Biochemist: Which surface of the target, an archaeal cytidylate kinase, does this nanobody cover?

Target: MDSHIEQFQEDREKESEIVVTVDGPSGSGKGTLGKYIAEKLGIKHFSAGDFFRSIAEDRGITHTELAEIADKETDIEVDRRTLEKGLEESCVIDGRLPSWVLGDYSDLKVYLTADLEERARRIAEREDKDIEKVEEETRKRDEENRRRYSEYYGIDTENLDIYDLVIDNTEISIEEQEQMINKVLKQKFPEYYRR

Starting binder: QWQLVESGGGLVQAGGSLRLSCTASGFTISSYGMGWYRQTAGNEREWVAFINSRDRTNYADSVKGRFTISRDNAKNTVYLQMNSLKPEDTAVYYCAAFDGYILKIKLPELLYWGQGTPVTVSS

Co-folded model of the target and the binder:
């Protein structure tokens, strides 16, 4: 199998001590969890959007201009930068598929999800949009992403075997999620865990 | 004090079926996620299936379509129905518990474990 991810991963040297990856669909809260983990470990946090902005800056164009021309090669470049950042320095990376992109270079792979209705509700509230419209958009995006990941990457996103931890946060509080993740971080990274 | 007791293991021919049971005492399974793991000699315990407190299930790719996890809260028992068994499924099967919103966890130090029940699938 000859995906760009497998090619990028081949024979790399990891200079980072700790890499944590947080995958999940829109509205799962992966960015919030990623920032929390980074704070508890005293390391930096990056998102897929940070890498997209970096590409725009390197090309001398705005984020909006890059979004208008973005294609499969842009997605591949985001993946390349994701891997390079995780190899370069200790960090938490959240996004669509950073756990797959980093592969064995990620020391803890987290998948964060919630029911479609709850994710749509969170997005609608955050963006001040009609919930029924957001729910349909979210459903369509999930389906398109699953197809695209299968076609471009050979990844079945319903296959959760690679993940160390899979959390359904549909009906839990932020505090409950933090308490559980603290147990995981303290066990996995005792030398870095703050508290 | 918490306890998990597995039963239903044994010897079965390839293509056969077994149903494993795990009965809990000291806590109520309805508030927790319950899982099945398996271990062969010299290897780490491998996650097989999980059911959370909301009855959401998740399976290892190697067993999808063949194994089904379920629970009976009235009996405080979780089950693993194993169909179309293969020699590769031979292992000691362990029941485990963790916080109810988890669908999968590979950190064995954080789980509450049963004692295990051996399963042998002969060719």
């Amino acid at each position: 199998m000859d995906s760009h991810i497998e090619q990028f991963q081949e024979d790399r040297e990891k200079e980072s001590e700790i890499v944590v990856t947080v995958d999940g669909p829109s509205g799962s809260g992966k960015g919030t969890l990623g920032k929390y983990i980074a704070e508890k470990l005293g390391i930096k946090h990056f998102s897929a959007g940070d890498f997209f902005r970096s590409i725009a800056e390197d090309r001398g164009i705005t984020h909006t201009e890059l979004a208008e021309i973005a294609d499969k090669e842009t997605d591949i470049e985001v993946d390349r930068r994701t891997l390079e950042k995780g190899l370069e320095e200790s960090c938490v990376i959240d996004g669509r598929l950073p756990s797959w992109v980093l592969g064995d270079y990620s020391d803890l792979k987290v998948y964060l999800t919630a029911d479609l209705e709850e994710r749509a509700r969170r997005i609608a509230e955050r963006e001040d949009k009609d919930i029924e419209k957001v729910e349909e958009e979210t459903r369509k995006r999930d389906e398109e992403n699953r197809r695209r990941y299968s076609e471009y990457y050979g990844i079945d996103t319903e296959n959760l075997d690679i993940y160390d931890l899979v959390i359904d946060n549909t009906e839990i509080s932020i505090e409950e999620q933090e308490q559980m993740i603290n147990k995981v971080l303290k066990q996995k990274f005792p030398e870095y865990y703050r508290r | 004090q918490w306890q998990l007791v597995e039963s239903g293991g044994g010897l079965v021919q390839a293509g056969g079926s077994l149903r494993l049971s795990c009965t809990a005492s000291g806590f109520t399974i309805s508030s927790y996620g319950m899982g099945w793991y398996r271990q062969t000699a010299g290897n780490e315990r491998e996650w097989v299936a999980f059911i959370n407190s909301r009855d959401r299930t998740n399976y290892a790719d190697s067993v999808k379509g063949r194994f089904t996890i379920s629970r009976d809260n009235a009996k405080n028992t979780v089950y693993l129905q194993m169909n179309s068994l293969k020699p590769e499924d031979t292992a000691v099967y362990y029941c485990a518990a963790f916080d109810g919103y988890i669908l999968k966890i590979k950190l064995p130090e954080l789980l509450y474990w049963g004692q295990g029940t051996p399963v042998t699938v002969s060719s």

Structural biologist: An exposed strand, its acidic flanking loops and a neighboring helix. Every structure and binding outcome here is computed, with nothing measured. Numbering is sequential along each chain, not by antibody convention. Each round builds on the best design so far, the reference.

Biochemist: Binder Leu110 rests against target Lys183 and Val184. Is L110E worth pursuing for binding?

Structural biologist: No, it is predicted to bind far worse. No reliable complex emerges, probably because glutamate puts a charge where the helix favors nonpolar packing.

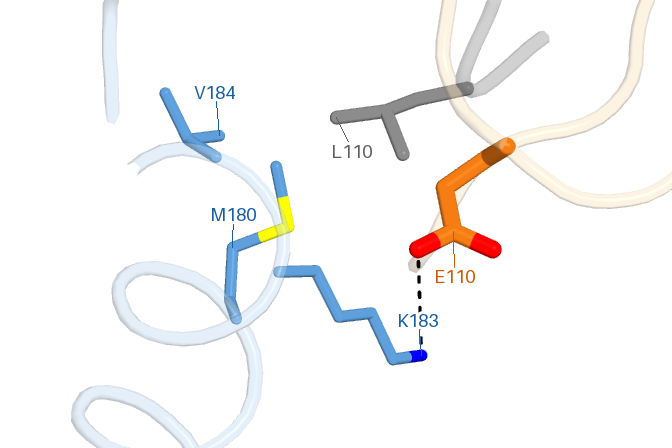
L110E, with the old side chain gray, the new one orange, and target Met180, Lys183 and Val184 blue. In every panel, a dashed line is a polar contact in that particular model; only those that persist from model to model count as bonds in the text.

Biochemist: Binder Leu107 touches target Val184. Would L107F strengthen the grip?

Structural biologist: Yes, predicted binding strengthens, making this the reference. The ring keeps that contact and reaches target Leu108, Asp164 and Lys188, broader packing that may help in this background. Binder Asn52 also gains a hydrogen bond to target Asp168.

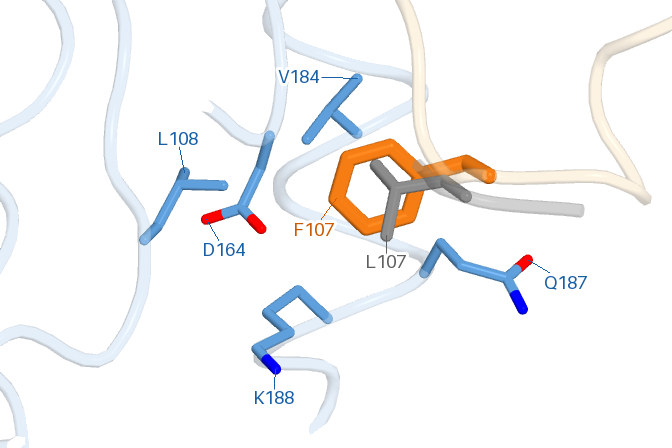
L107F beside target Leu108, Asp164, Val184 and Lys188.

Biochemist: Binder Ile105 and Glu109 meet target Leu165 and Gln187, respectively, flanking that ring. Tighter or looser after I105L/F107L/E109T?

Structural biologist: Much looser, as modelled. Binder Leu105 only grazes the surface, Leu107 retains just target Val184, and Thr109 hydrogen-bonds to target Gln187. Reduced packing could explain it, but no single substitution can be blamed.

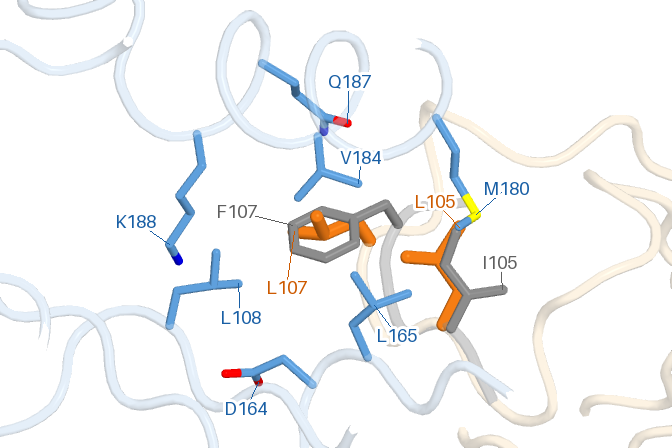
F107L and I105L near target Leu108, Asp164, Leu165 and Val184.

Biochemist: Binder Asn58 brushes target Leu160. Is N58D predicted to improve on the reference?

Structural biologist: No, it is a large step backward. Aspartate makes the same faint contact, while binder Asn52 loses its bond to target Asp168. The acidic surface may repel the added negative charge.

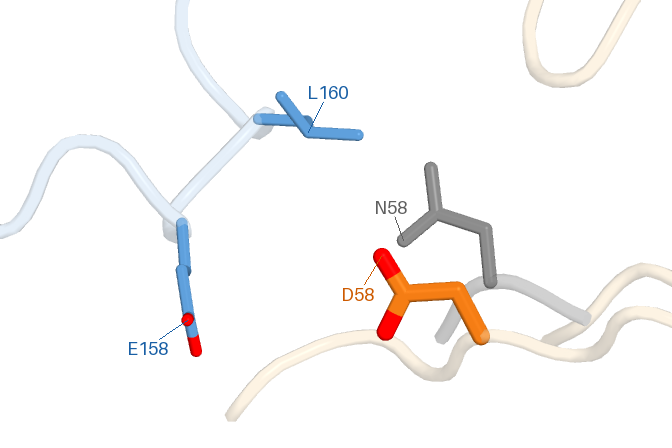
N58D beside target Glu158 and Leu160.

Biochemist: Binder Ser53 has no stable contact. Tyr101 pairs backbones with target Asp168 and touches Ile172; binder Lys104 pairs with target Val166 and bonds to the backbones of Leu160, Asp161 and Tyr163. Does S53V/Y101S/K104L raise, lower or preserve binding?

Structural biologist: It raises predicted binding, and all three enter the reference. In the binder, Val53 remains unengaged, Ser101 makes glancing contacts, and Leu104 keeps only the pairing and packing with target Val166. Binder Lys106 now bonds to the backbones of target Asp161 and Tyr163, perhaps compensating. Individual contributions remain unresolved.

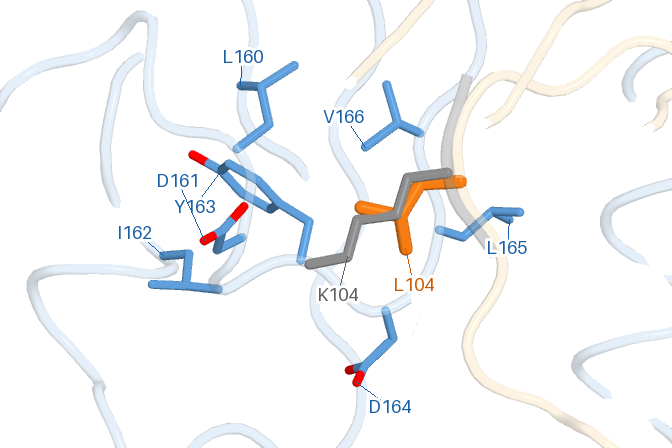
K104L with target Leu160, Asp161, Tyr163 and Val166.

Biochemist: Binder Pro108 has no lasting target contact. Compared with the reference, does P108R improve binding?

Structural biologist: No, predicted binding declines sharply. Arginine finds no partner, and binder Phe98 and Lys106 lose packing against target Met180 and Tyr163, respectively. Proline's rigidity may shape the CDR3 loop.

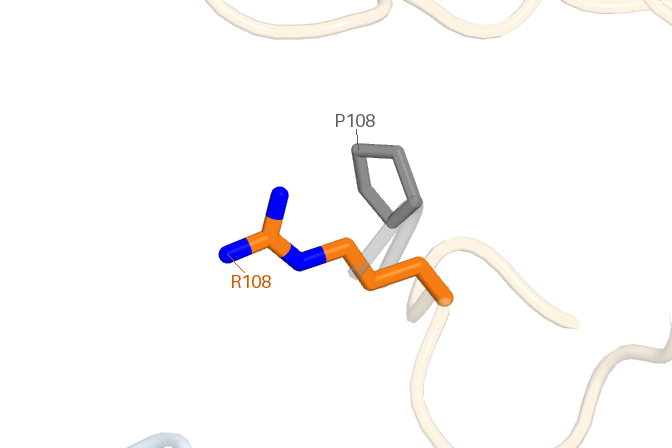
P108R, with no target residue close enough to draw.

Biochemist: Binder Lys106 bonds to the backbones of target Asp161, Tyr163 and Asp164, and lies against the latter two. Is K106A worth pursuing?

Structural biologist: No, it binds far worse in the prediction. Alanine keeps only the backbone bond and packing with target Asp164, suggesting that lysine's reach and amino group matter.

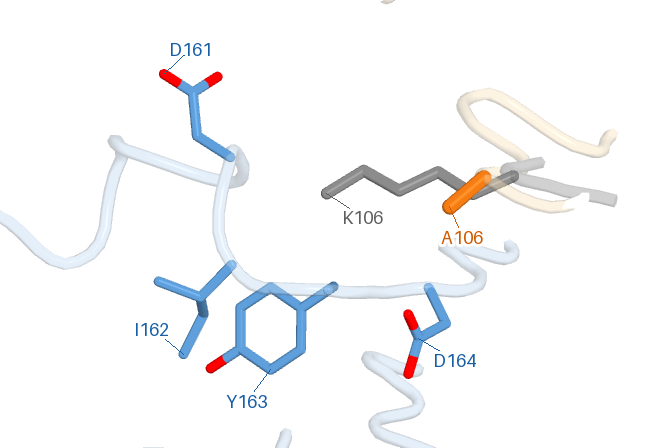
K106A beside target Asp161, Tyr163 and Asp164.

Biochemist: Binder Arg56 forms salt bridges with target Asp115 and Asp168. Would R56W strengthen the grip?

Structural biologist: No, the modelled grip weakens. Tryptophan merely skims target Leu160, and its neutral ring apparently cannot replace the charge pairing.

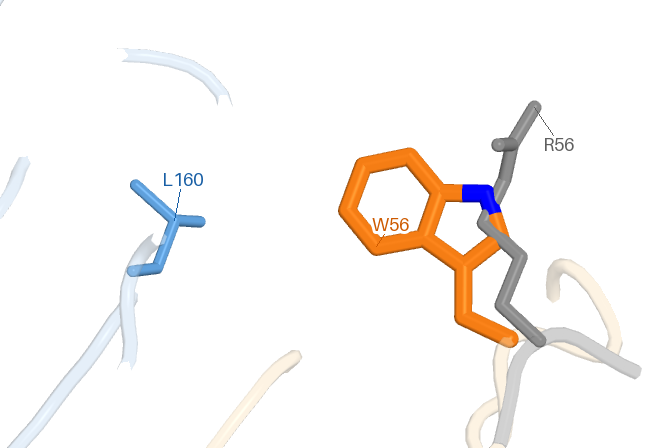
R56W near target Leu160, with the old binder laid onto the new pose.

Biochemist: Binder Leu104 packs and pairs backbones with target Val166. Tighter or looser after L104Y?

Structural biologist: Much looser, by prediction. Tyrosine retains both interactions, so the contacts don't explain the drop.

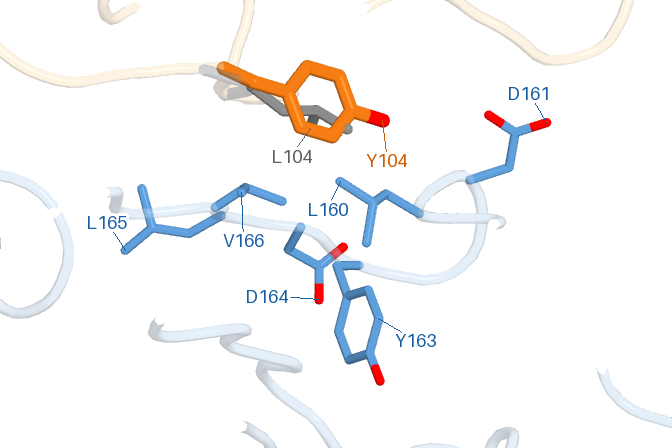
L104Y with target Leu160, Tyr163 and Val166.

Biochemist: Back to binder Lys106, which holds target Asp161, Tyr163 and Asp164. Is K106G a predicted improvement?

Structural biologist: No, a major setback, with no dependable placement of the binder. Like alanine, glycine lacks lysine's reach, and its flexibility may also unsettle the backbone pairing.

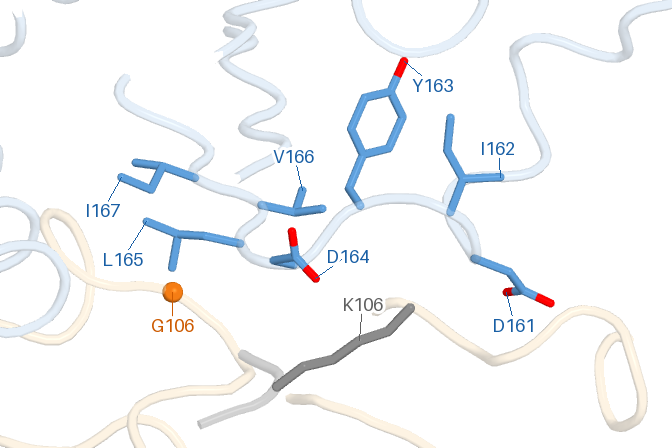
K106G laid onto the earlier design's pose, beside target Asp161, Tyr163 and Asp164.

Biochemist: Consider R56P, replacing the binder arginine that bridges to target Asp115 and Asp168. Does it raise, lower or preserve binding?

Structural biologist: It greatly lowers predicted binding. Proline makes no persistent contact, and binder Asp61 lets go of target Asn159 and Asp161, as with tryptophan. Both remove the charge; proline may additionally distort CDR2.

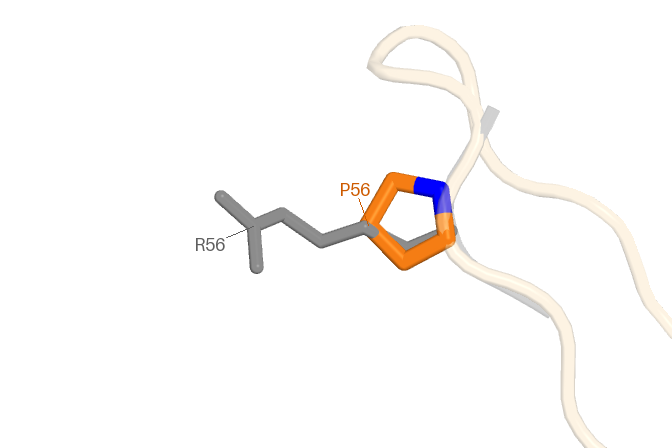
R56P, with the old binder laid onto the new pose and no target residue close enough to draw.

Biochemist: Binder Phe98 sits against target Met180 and Lys183. Does F98Y improve binding over the reference?

Structural biologist: No, computed binding declines steeply. Tyrosine loses steady contact, although binder Trp47 and Asn58 gain contacts on an acidic target loop. The added hydroxyl may be poorly accommodated against the helix.

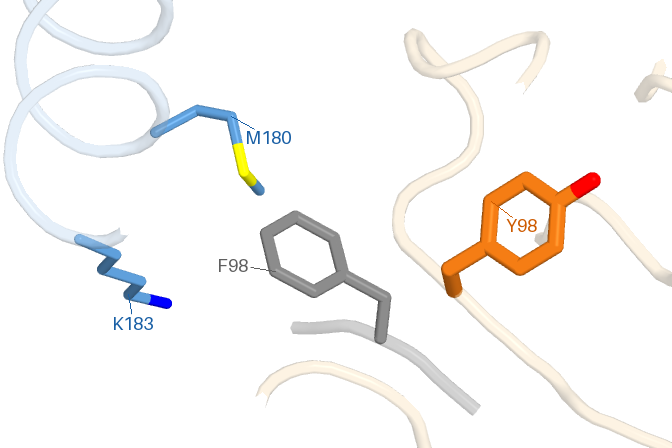
F98Y beside target Met180 and Lys183.

Biochemist: Besides that phenylalanine's packing, binder Arg54 and Asp99 form salt bridges with target Glu171 and Lys183, respectively. Is R54Q/F98Y/D99G worth pursuing?

Structural biologist: No, it is expected to bind far worse, and its position on the target is uncertain. Removing both charges plausibly hurts, but F98Y is already damaging alone.

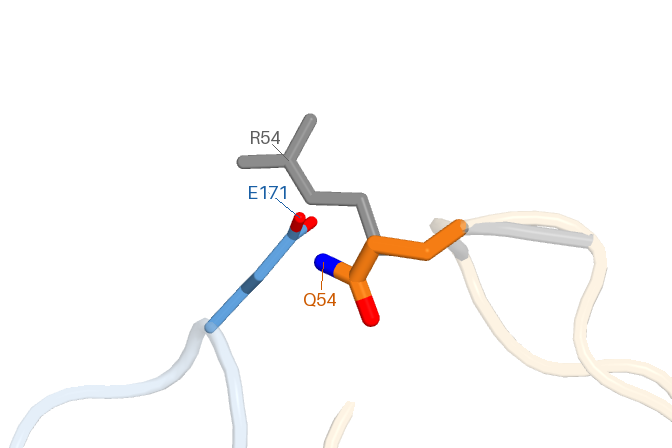
R54Q laid onto the earlier design's pose, near target Glu171.

Biochemist: Binder Phe107 contacts target Leu108, Asp164, Val184 and Lys188. Would F107L alone strengthen the grip?

Structural biologist: No, predicted binding stays roughly level, and the reference keeps phenylalanine. Leucine touches only target Val184, so the ring's earlier advantage seems to depend on the surrounding sequence.

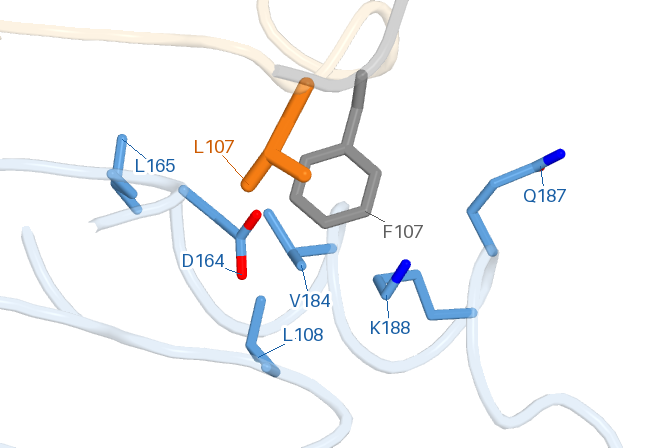
F107L with target Leu108, Asp164, Val184 and Lys188.

Biochemist: Binder Tyr59 grazes target Asp161. Tighter or looser after Y59H?

Structural biologist: Tighter in the prediction, so it joins the reference. Histidine makes the same marginal contact, leaving the gain unexplained.

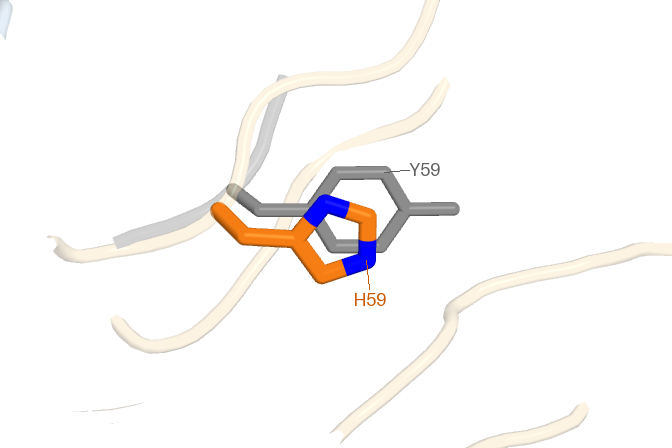
Y59H, with no target residue near enough to show.

Biochemist: Binder Arg54 now bridges to target Asp115 and Asp168 and touches Thr170 and Glu171. Binder Leu104 holds target Val166, and binder Phe107 covers the patch around target Val184. Is R54I/L104Q/F107Y a predicted improvement?

Structural biologist: No, a long step backward. Binder Gln104 adds bonds to the backbones of target Leu160 and Tyr163, and binder Tyr107 bonds to target Lys188. However, binder Ile54 disengages, while Asn52 and Arg56 lose their aspartate partners. Those losses may outweigh the gains, though the substitutions aren't separated.

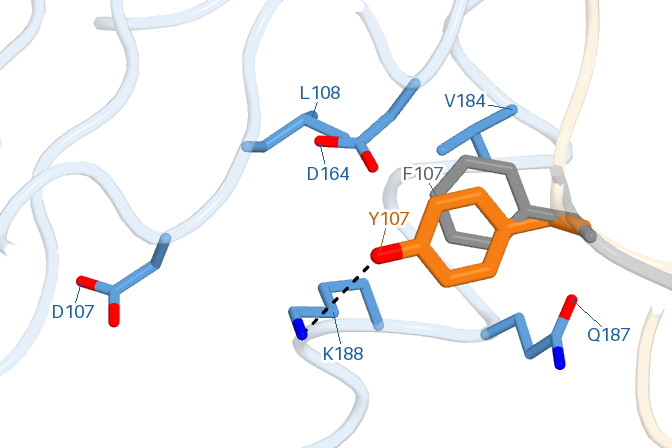
F107Y beside target Leu108, Asp164, Val184 and Lys188.

Biochemist: Which design comes out best overall?

Structural biologist: The one carrying S53V/Y59H/Y101S/K104L/L107F. It is predicted to bind far better than the start, with a confidently modelled interface.

Final binder: QWQLVESGGGLVQAGGSLRLSCTASGFTISSYGMGWYRQTAGNEREWVAFINVRDRTNHADSVKGRFTISRDNAKNTVYLQMNSLKPEDTAVYYCAAFDGSILLIKFPELLYWGQGTPVTVSS

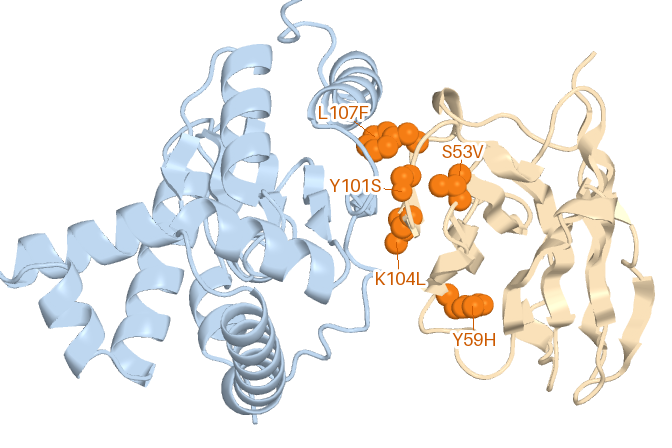
The whole final complex, with the target pale blue, the binder pale orange and side chains that differ from the start as orange spheres.

Biochemist: What does this target want from a binder?

Structural biologist: The predictions favor a CDR3 that pairs backbones with target Asp164, Val166 and Asp168 through binder positions 101, 103, 104 and 106. Along that binder stretch, they prefer leucine to tyrosine at 104, and lysine at 106 to reach the target's loop backbone.

Against the helix, they favor nonpolar binder side chains: Phe98, Leu110 and phenylalanine at 107, where leucine can also serve. Facing target Asp115 and Asp168, they favor positive charge, from binder Arg56 and, less certainly, Arg54. Binder Pro108 and His59 are preferred despite little direct contact.

They argue against acidic residues at binder positions 58 and 110, a hydroxyl on Phe98, shortening Lys106, or trading CDR2's salt bridges for hydrogen bonds elsewhere.